Interviewer: The target is a ribosomal subunit interface protein from Pseudobdellovibrionaceae: MIGATEGVSMDKLQIIWGDLERTEAIESHIFERAEKILSFSPKATNLVVNLKTINNTASAGVNTFAVNVELRLPNHQDVRAEKTGEDVYRLMTDAQHAILTQVKSKKEQHLI

The starting minibinder, 73 residues long, is: SAYFNPSKEQLREAKRITVEGIKAGLSKKEIRSLLLAFFIANGNIPEKEEDPKYREYELVEIDLMIDKYEEEL

Predicted structure:
């Protein structure tokens, strides 16, 4: 974790599992990525992580996932990222990076 | 791993480097260089990234650290 995160409250995080199996491994990964996002976004009101499986019958036994992340910020400064692919861990990590890039950009513009 | 996971101790040191740099009048660019070097030396960031996108992500996080530590002053 980025360690300026002492006291980061995870009450703002909501995980919508969809049809994905909820496992401790996936949940822990999401918590770690979410904690990093929240540590840099203290004014955020909500962080929503939405998970779903995309039609695996058409993929001949290969699962494709979608991870959608929404960080709700005051004054309509919400940021979003959606990633699709075969590795849900990588998707959440990539989404976290996309969210942080947008947060940095908004801070440079003095929007947040 | 994901991939840039400094320990609590390393993050406390990163904050100290940042705060001391600010007090010494260093620019954000200079502090960013110090933090990058610190995290490379500690093994948190590889000296050479095969995909330049990952260096960009690391620098975004470092910039956000600097902003955060400045706000905490």
């Amino acid at each position: 974790m980025i360690g300026a995160t002492e006291g980061v409250s995870m009450d703002k995080l909501q995980i919508i599992w969809g049809d994905l199996e909820r496992t401790e491994a996936i949940e822990s990964h999401i918590f770690e990525r979410a904690e990093k996002i929240l540590s840099f976004s203290p004014k955020a009101t909500n962080l929503v992580v939405n998970l779903k499986t995309i039609n695996n019958t058409a993929s001949a036994g290969v699962n494709t996932f979608a991870v959608n992340v929404e960080l709700r910020l005051p004054n309509h400064q919400d940021v979003r990222a959606e990633k699709t692919g075969e590795d849900v861990y990588r998707l959440m990590t990539d989404a976290q990076h996309a969210i942080l890039t947008q947060v940095k950009s908004k801070k440079e513009q003095h929007l947040i | 791993s994901a991939y840039f996971n400094p320990s609590k101790e390393q993050l406390r040191e990163a904050k100290r480097i940042t705060v001391e740099g600010i007090k010494a009048g260093l620019s954000k660019k200079e502090i960013r260089s110090l933090l990058l070097a610190f995290f490379i030396a500690n093994g948190n960031i590889p000296e050479k990234e095969e995909d330049p996108k990952y260096r960009e992500y690391e620098l975004v996080e470092i910039d956000l650290m600097i902003d955060k530590y400045e706000e905490e002053l």

Where do they meet?

Designer: The binder's third helix lies against a largely helical site. Its Val60, Glu61 and Leu64 cover a target patch formed by Phe40 and Leu100, bordered by Lys36, Lys104 and Lys107. All structures and binding effects here are computed predictions, not measurements.

Interviewer: What does E61P do?

Designer: It is predicted to weaken binding greatly. Binder Glu61 rests against target Leu100 and forms a salt bridge with Lys36. Proline removes the charge and probably distorts the helix, and no reliable pose emerges.

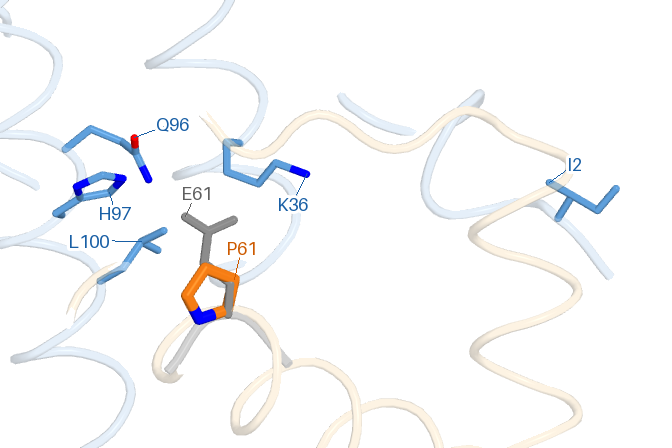
E61P near target Lys36 and Leu100, with the old side chain gray, the new one orange and target residues blue. Here and below, any dashes link polar atoms that lie close in one sampled model; only those that persist from model to model count as bonds in the text.

Interviewer: And L64F?

Designer: The mutant underperforms badly in silico. Leu64 touches target Phe40, Leu100, Lys104 and Lys107. Phenylalanine trades Lys107 for Val103, while binder Glu61 loses Leu100. Polar contacts appear elsewhere, but the ring may be too bulky here.

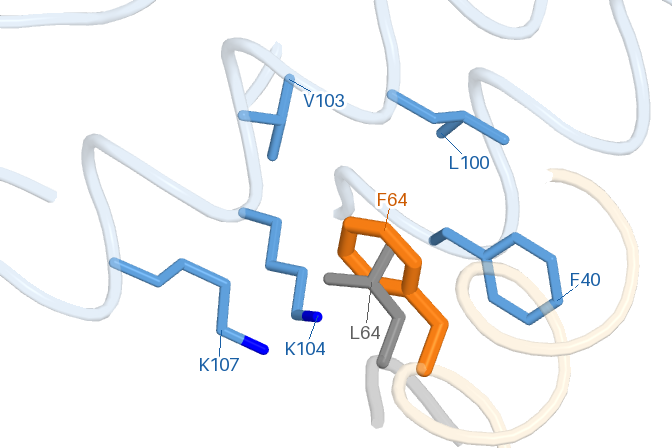
L64F with target Phe40, Leu100, Val103, Lys104 and Lys107.

Interviewer: What about E61T?

Designer: The modelled interaction gets weaker. The binder adopts a different pose, with Thr61 hydrogen-bonding to target Gln77. A short, neutral side chain apparently cannot replace the salt bridge to Lys36.

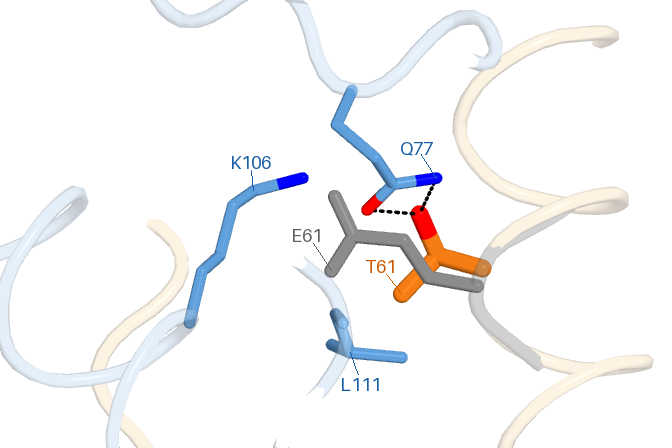
E61T near target Gln77, with the old binder laid onto the new pose.

Interviewer: Suppose L64D comes with Y69H?

Designer: The predicted effect is strongly negative, with no dependable pose. Binder Tyr69 has no lasting target contact, so I suspect the charge placed against the hydrophobic patch at 64, though the mutations aren't separated.

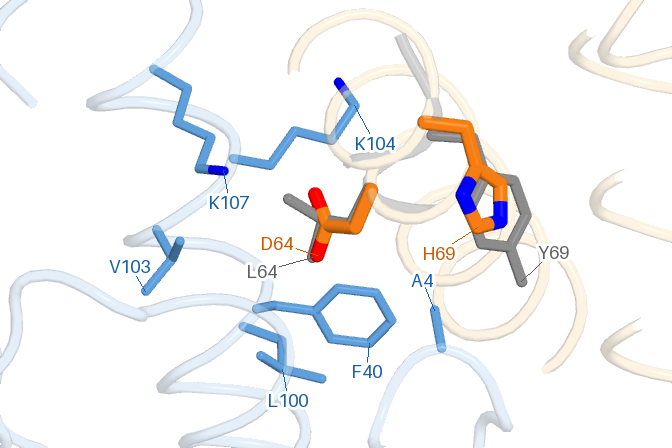
L64D and Y69H laid onto the earlier pose, near target Phe40 and Leu100.

Interviewer: How does L64I fare?

Designer: It falls far below the baseline in silico, and the binder cannot be placed with confidence. Isoleucine is just as greasy but branches nearer the backbone, suggesting that shape matters against target Phe40 and Leu100.

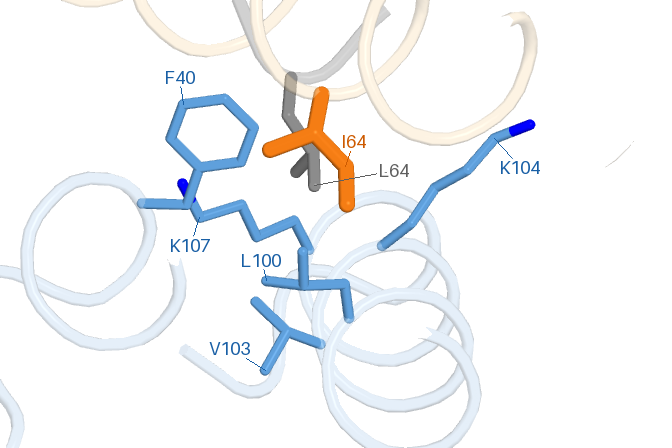
L64I among target Phe40, Leu100 and Val103.

Interviewer: What about A2G with F4M?

Designer: Predicted binding is essentially unchanged. Binder position 2 has no stable contact either way. Position 4 hydrogen-bonds to target Lys36 through its backbone, which methionine does too.

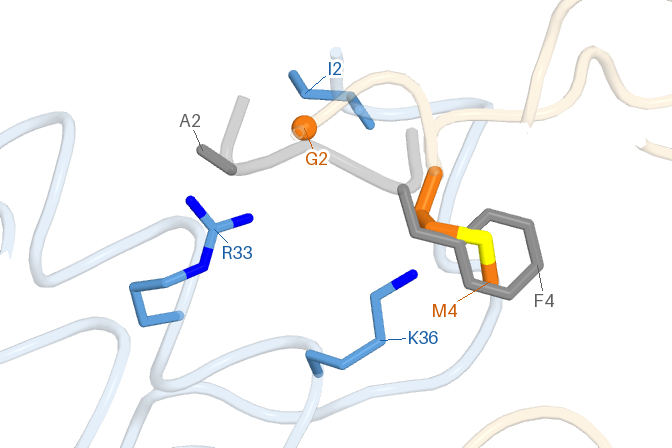
F4M and A2G near target Ile2, Arg33 and Lys36.

Interviewer: And Y54H with D67L?

Designer: This mutant outperforms the baseline in silico and replaces it. His54 gives up tyrosine's hydrogen bond to target Arg90, while Leu67 settles against Lys107, which aspartate only grazed. The pose shifts, and binder Lys53 and Tyr57 gain polar contacts with target Asp94. Leucine plausibly suits lysine's hydrocarbon stem, but either mutation could be responsible.

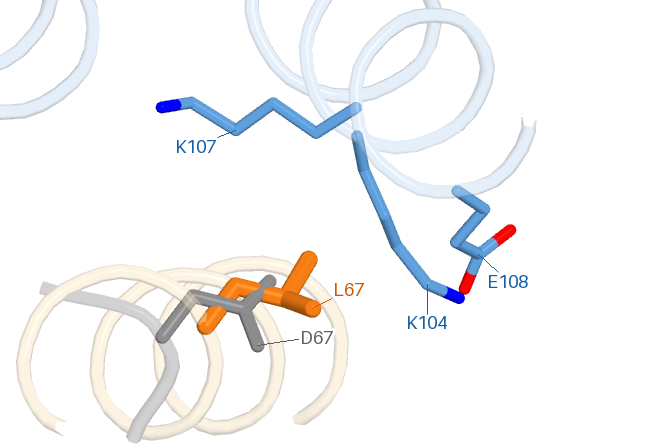
D67L beside target Lys104, Lys107 and Glu108.

Interviewer: From that baseline, what does K68L do?

Designer: The modelled interaction stays about level. Leucine leans on target Phe40 just as lysine does, so removing the charge seems to add little.

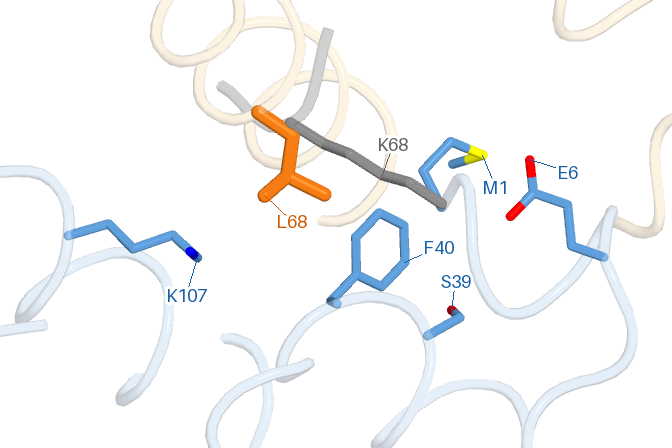
K68L near target Phe40 and Lys107.

Interviewer: And E71H?

Designer: The predicted effect is neutral. Histidine loses Glu71's salt bridge to target Lys107, so this pairing near the helix's end looks dispensable.

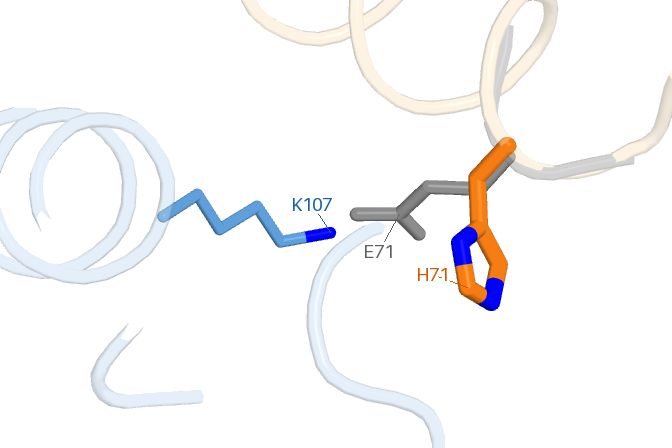
E71H with target Lys107.

Interviewer: What happens with E61D plus L67A?

Designer: The modelled interaction gets much weaker. Asp61 keeps the salt bridge to target Lys36 but no longer reaches Leu100, and Ala67 loses Lys107. The pose moves, breaking binder Tyr57's hydrogen bond to target Asp94. Either shortened side chain, or both, could be to blame.

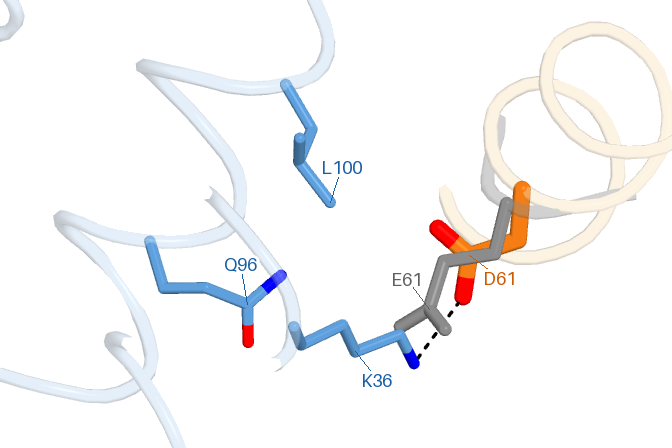
E61D near target Lys36, Gln96 and Leu100.

Interviewer: How about N5K?

Designer: It performs much like the baseline in silico. Binder Asn5 only brushes target Lys36, whereas lysine forms a salt bridge with target Glu32. An exposed ion pair on a loop may be worth little.

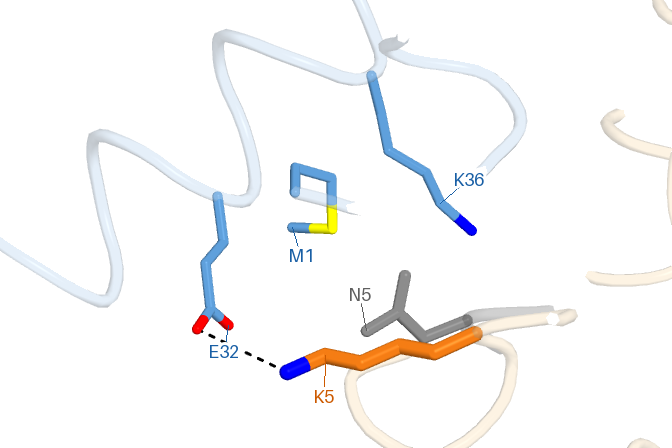
N5K with target Met1, Glu32 and Lys36.

Interviewer: And L67Y?

Designer: No real change in binding is predicted. Tyrosine keeps leucine's contact with target Lys107 and adds Glu108, while binder Tyr57 loses its hydrogen bond to target Asp94. Gains and losses may cancel, and leucine stays.

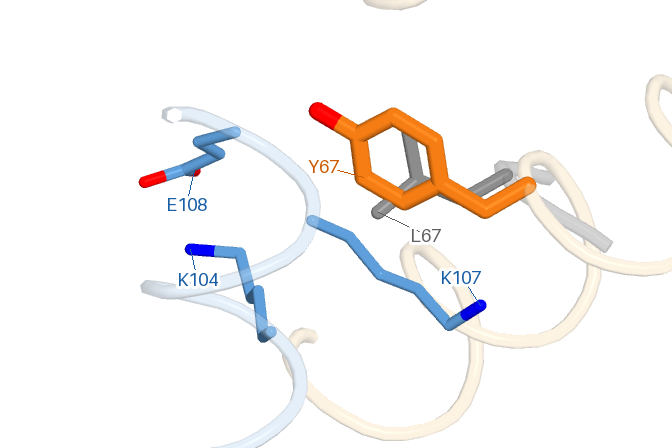
L67Y beside target Lys104, Lys107 and Glu108.

Interviewer: What of L64S with E71L?

Designer: The pair is predicted to weaken binding severely, leaving no trustworthy pose. Since E71H shed the salt bridge harmlessly, the likelier cause is small, polar Ser64 failing to cover target Phe40, Leu100 and Val103.

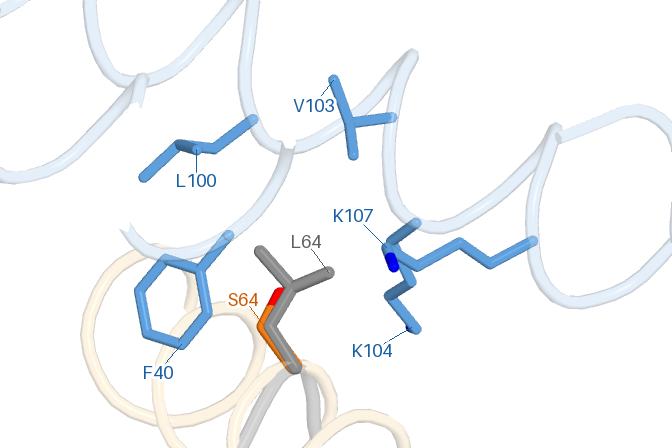
L64S laid onto the earlier pose, near target Phe40, Leu100 and Val103.

Interviewer: And Q10N with N44A?

Designer: The modelled interaction holds steady. Neither binder position, in the first helix and a loop respectively, makes consistent target contact before or after.

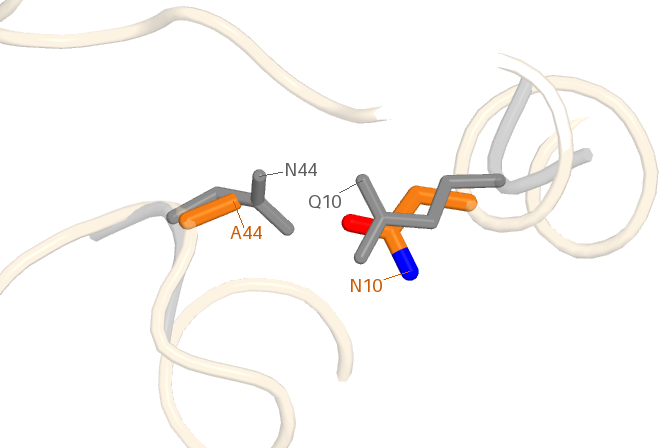
Q10N and N44A, with no target residue close enough to draw.

Interviewer: What does K68F do?

Designer: It is predicted to strengthen binding and joins the baseline. Lysine touches only target Phe40, whereas phenylalanine also reaches Ile2, Pro42 and Lys107. Binder Asn5, Lys8 and Leu11 gain contacts with the target's N-terminal loop. Since leucine made no difference here, the broad aromatic ring seems to matter more than hydrophobicity alone.

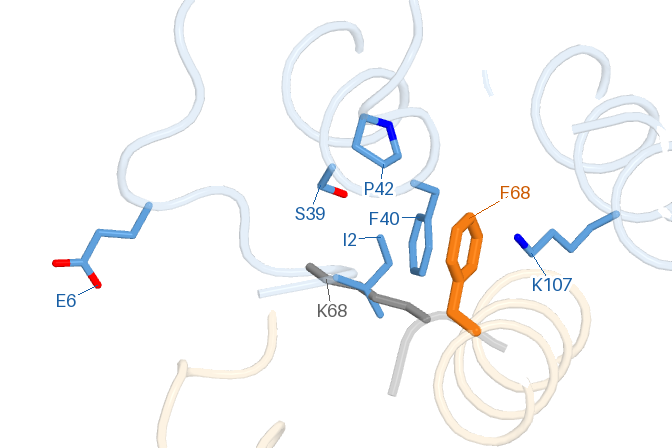
K68F among target Ile2, Phe40, Pro42 and Lys107.

Interviewer: Now E61D by itself?

Designer: The predicted effect is negligible. Aspartate loses target His97 and Leu100 but retains Phe40 and the Lys36 salt bridge. That points toward L67A in the earlier pair, although binder Phe68 may now be cushioning the change. Glutamate stays.

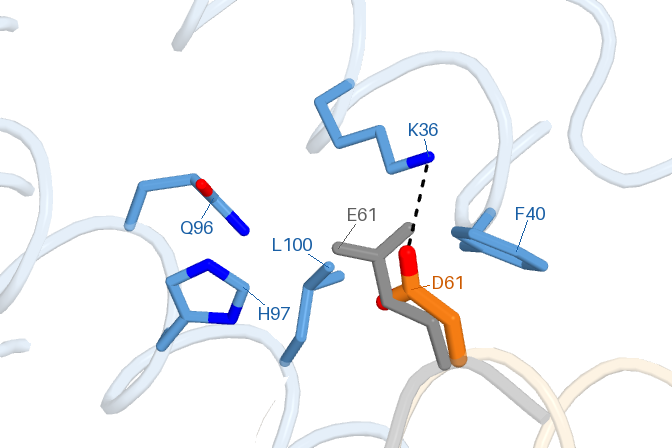
E61D with target Lys36, Phe40, His97 and Leu100.

Interviewer: And F4L?

Designer: It matches the baseline in silico. Like methionine, leucine preserves the backbone hydrogen bond to target Lys36, so the ring appears unnecessary.

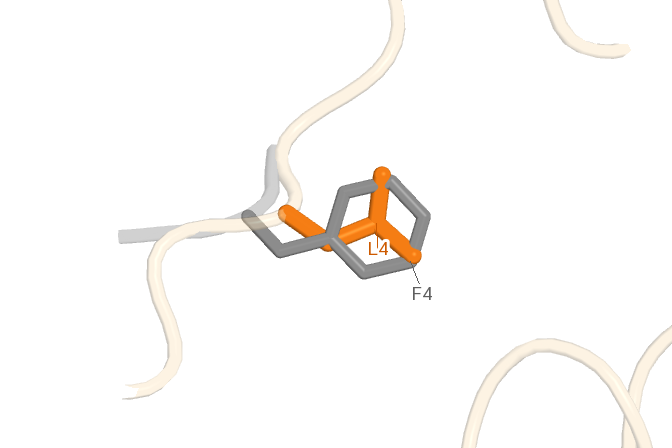
F4L, with no target residue near enough to show.

Interviewer: What about R32E with E71D?

Designer: Predicted binding hardly moves. Replacing binder Arg32 removes a positive charge close to target Lys104, but glutamate finds no partner. Asp71 keeps the salt bridge to Lys107. The contacts don't explain why easing the repulsion brings no gain.

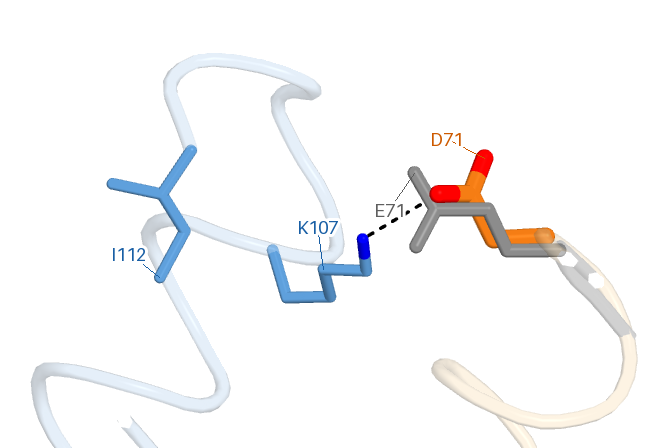
E71D near target Lys107 and Ile112.

Interviewer: And F4S with E61R?

Designer: That mutant underperforms by a wide margin in silico. Both links to target Lys36 disappear: position 4's backbone hydrogen bond and position 61's salt bridge. The pose shifts, with Arg61 lying against target Met1, Ile2, Phe40 and Leu100. Charge reversal beside Lys36 is a plausible cause, but serine may contribute.

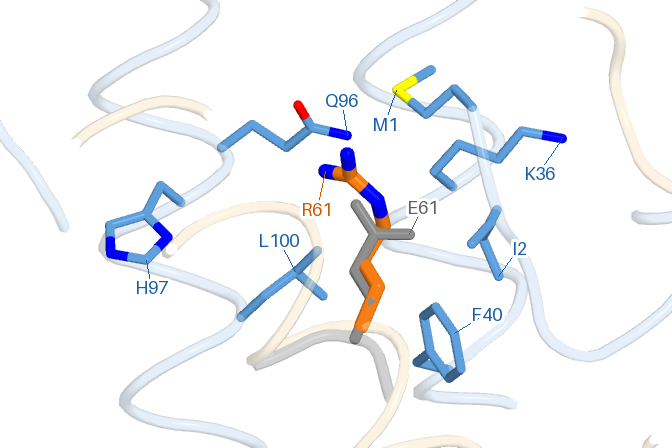
E61R among target Met1, Ile2, Lys36, Phe40 and Leu100.

Interviewer: Which design comes out best?

Designer: The one carrying Y54H, D67L and K68F, which far outperforms the start in silico and has a confidently predicted interface: SAYFNPSKEQLREAKRITVEGIKAGLSKKEIRSLLLAFFIANGNIPEKEEDPKHREYELVEIDLMILFYEEEL

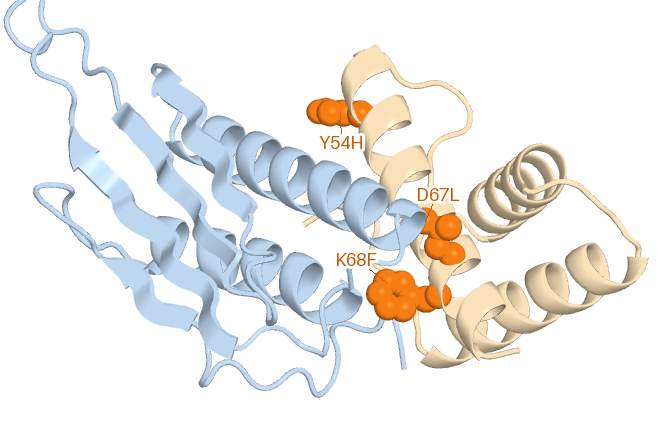
The final complex, with the target pale blue, the binder pale orange and side chains that differ from the start as orange spheres.

Interviewer: So what does this target want from a binder?

Designer: The predictions favor a helix with closely fitted hydrophobic side chains over target Phe40, Leu100 and Val103. Binder position 64 prefers leucine, as every mutant replacing it fares far worse. Position 61 favors an acid facing target Lys36, and position 68 an aromatic ring between target Ile2, Phe40, Pro42 and Lys107. At 67, leucine or tyrosine suits the stem of target Lys107, though that benefit is never isolated. Binder Lys53, Tyr57 and Asp63 add polar contacts with target Asp94 and Lys104, but are untested.

The predictions argue against reshaping Leu64, removing the acid at 61 and, less certainly, shrinking 67 to alanine. Making or breaking peripheral salt bridges, as at binder positions 5 and 71, has little predicted effect.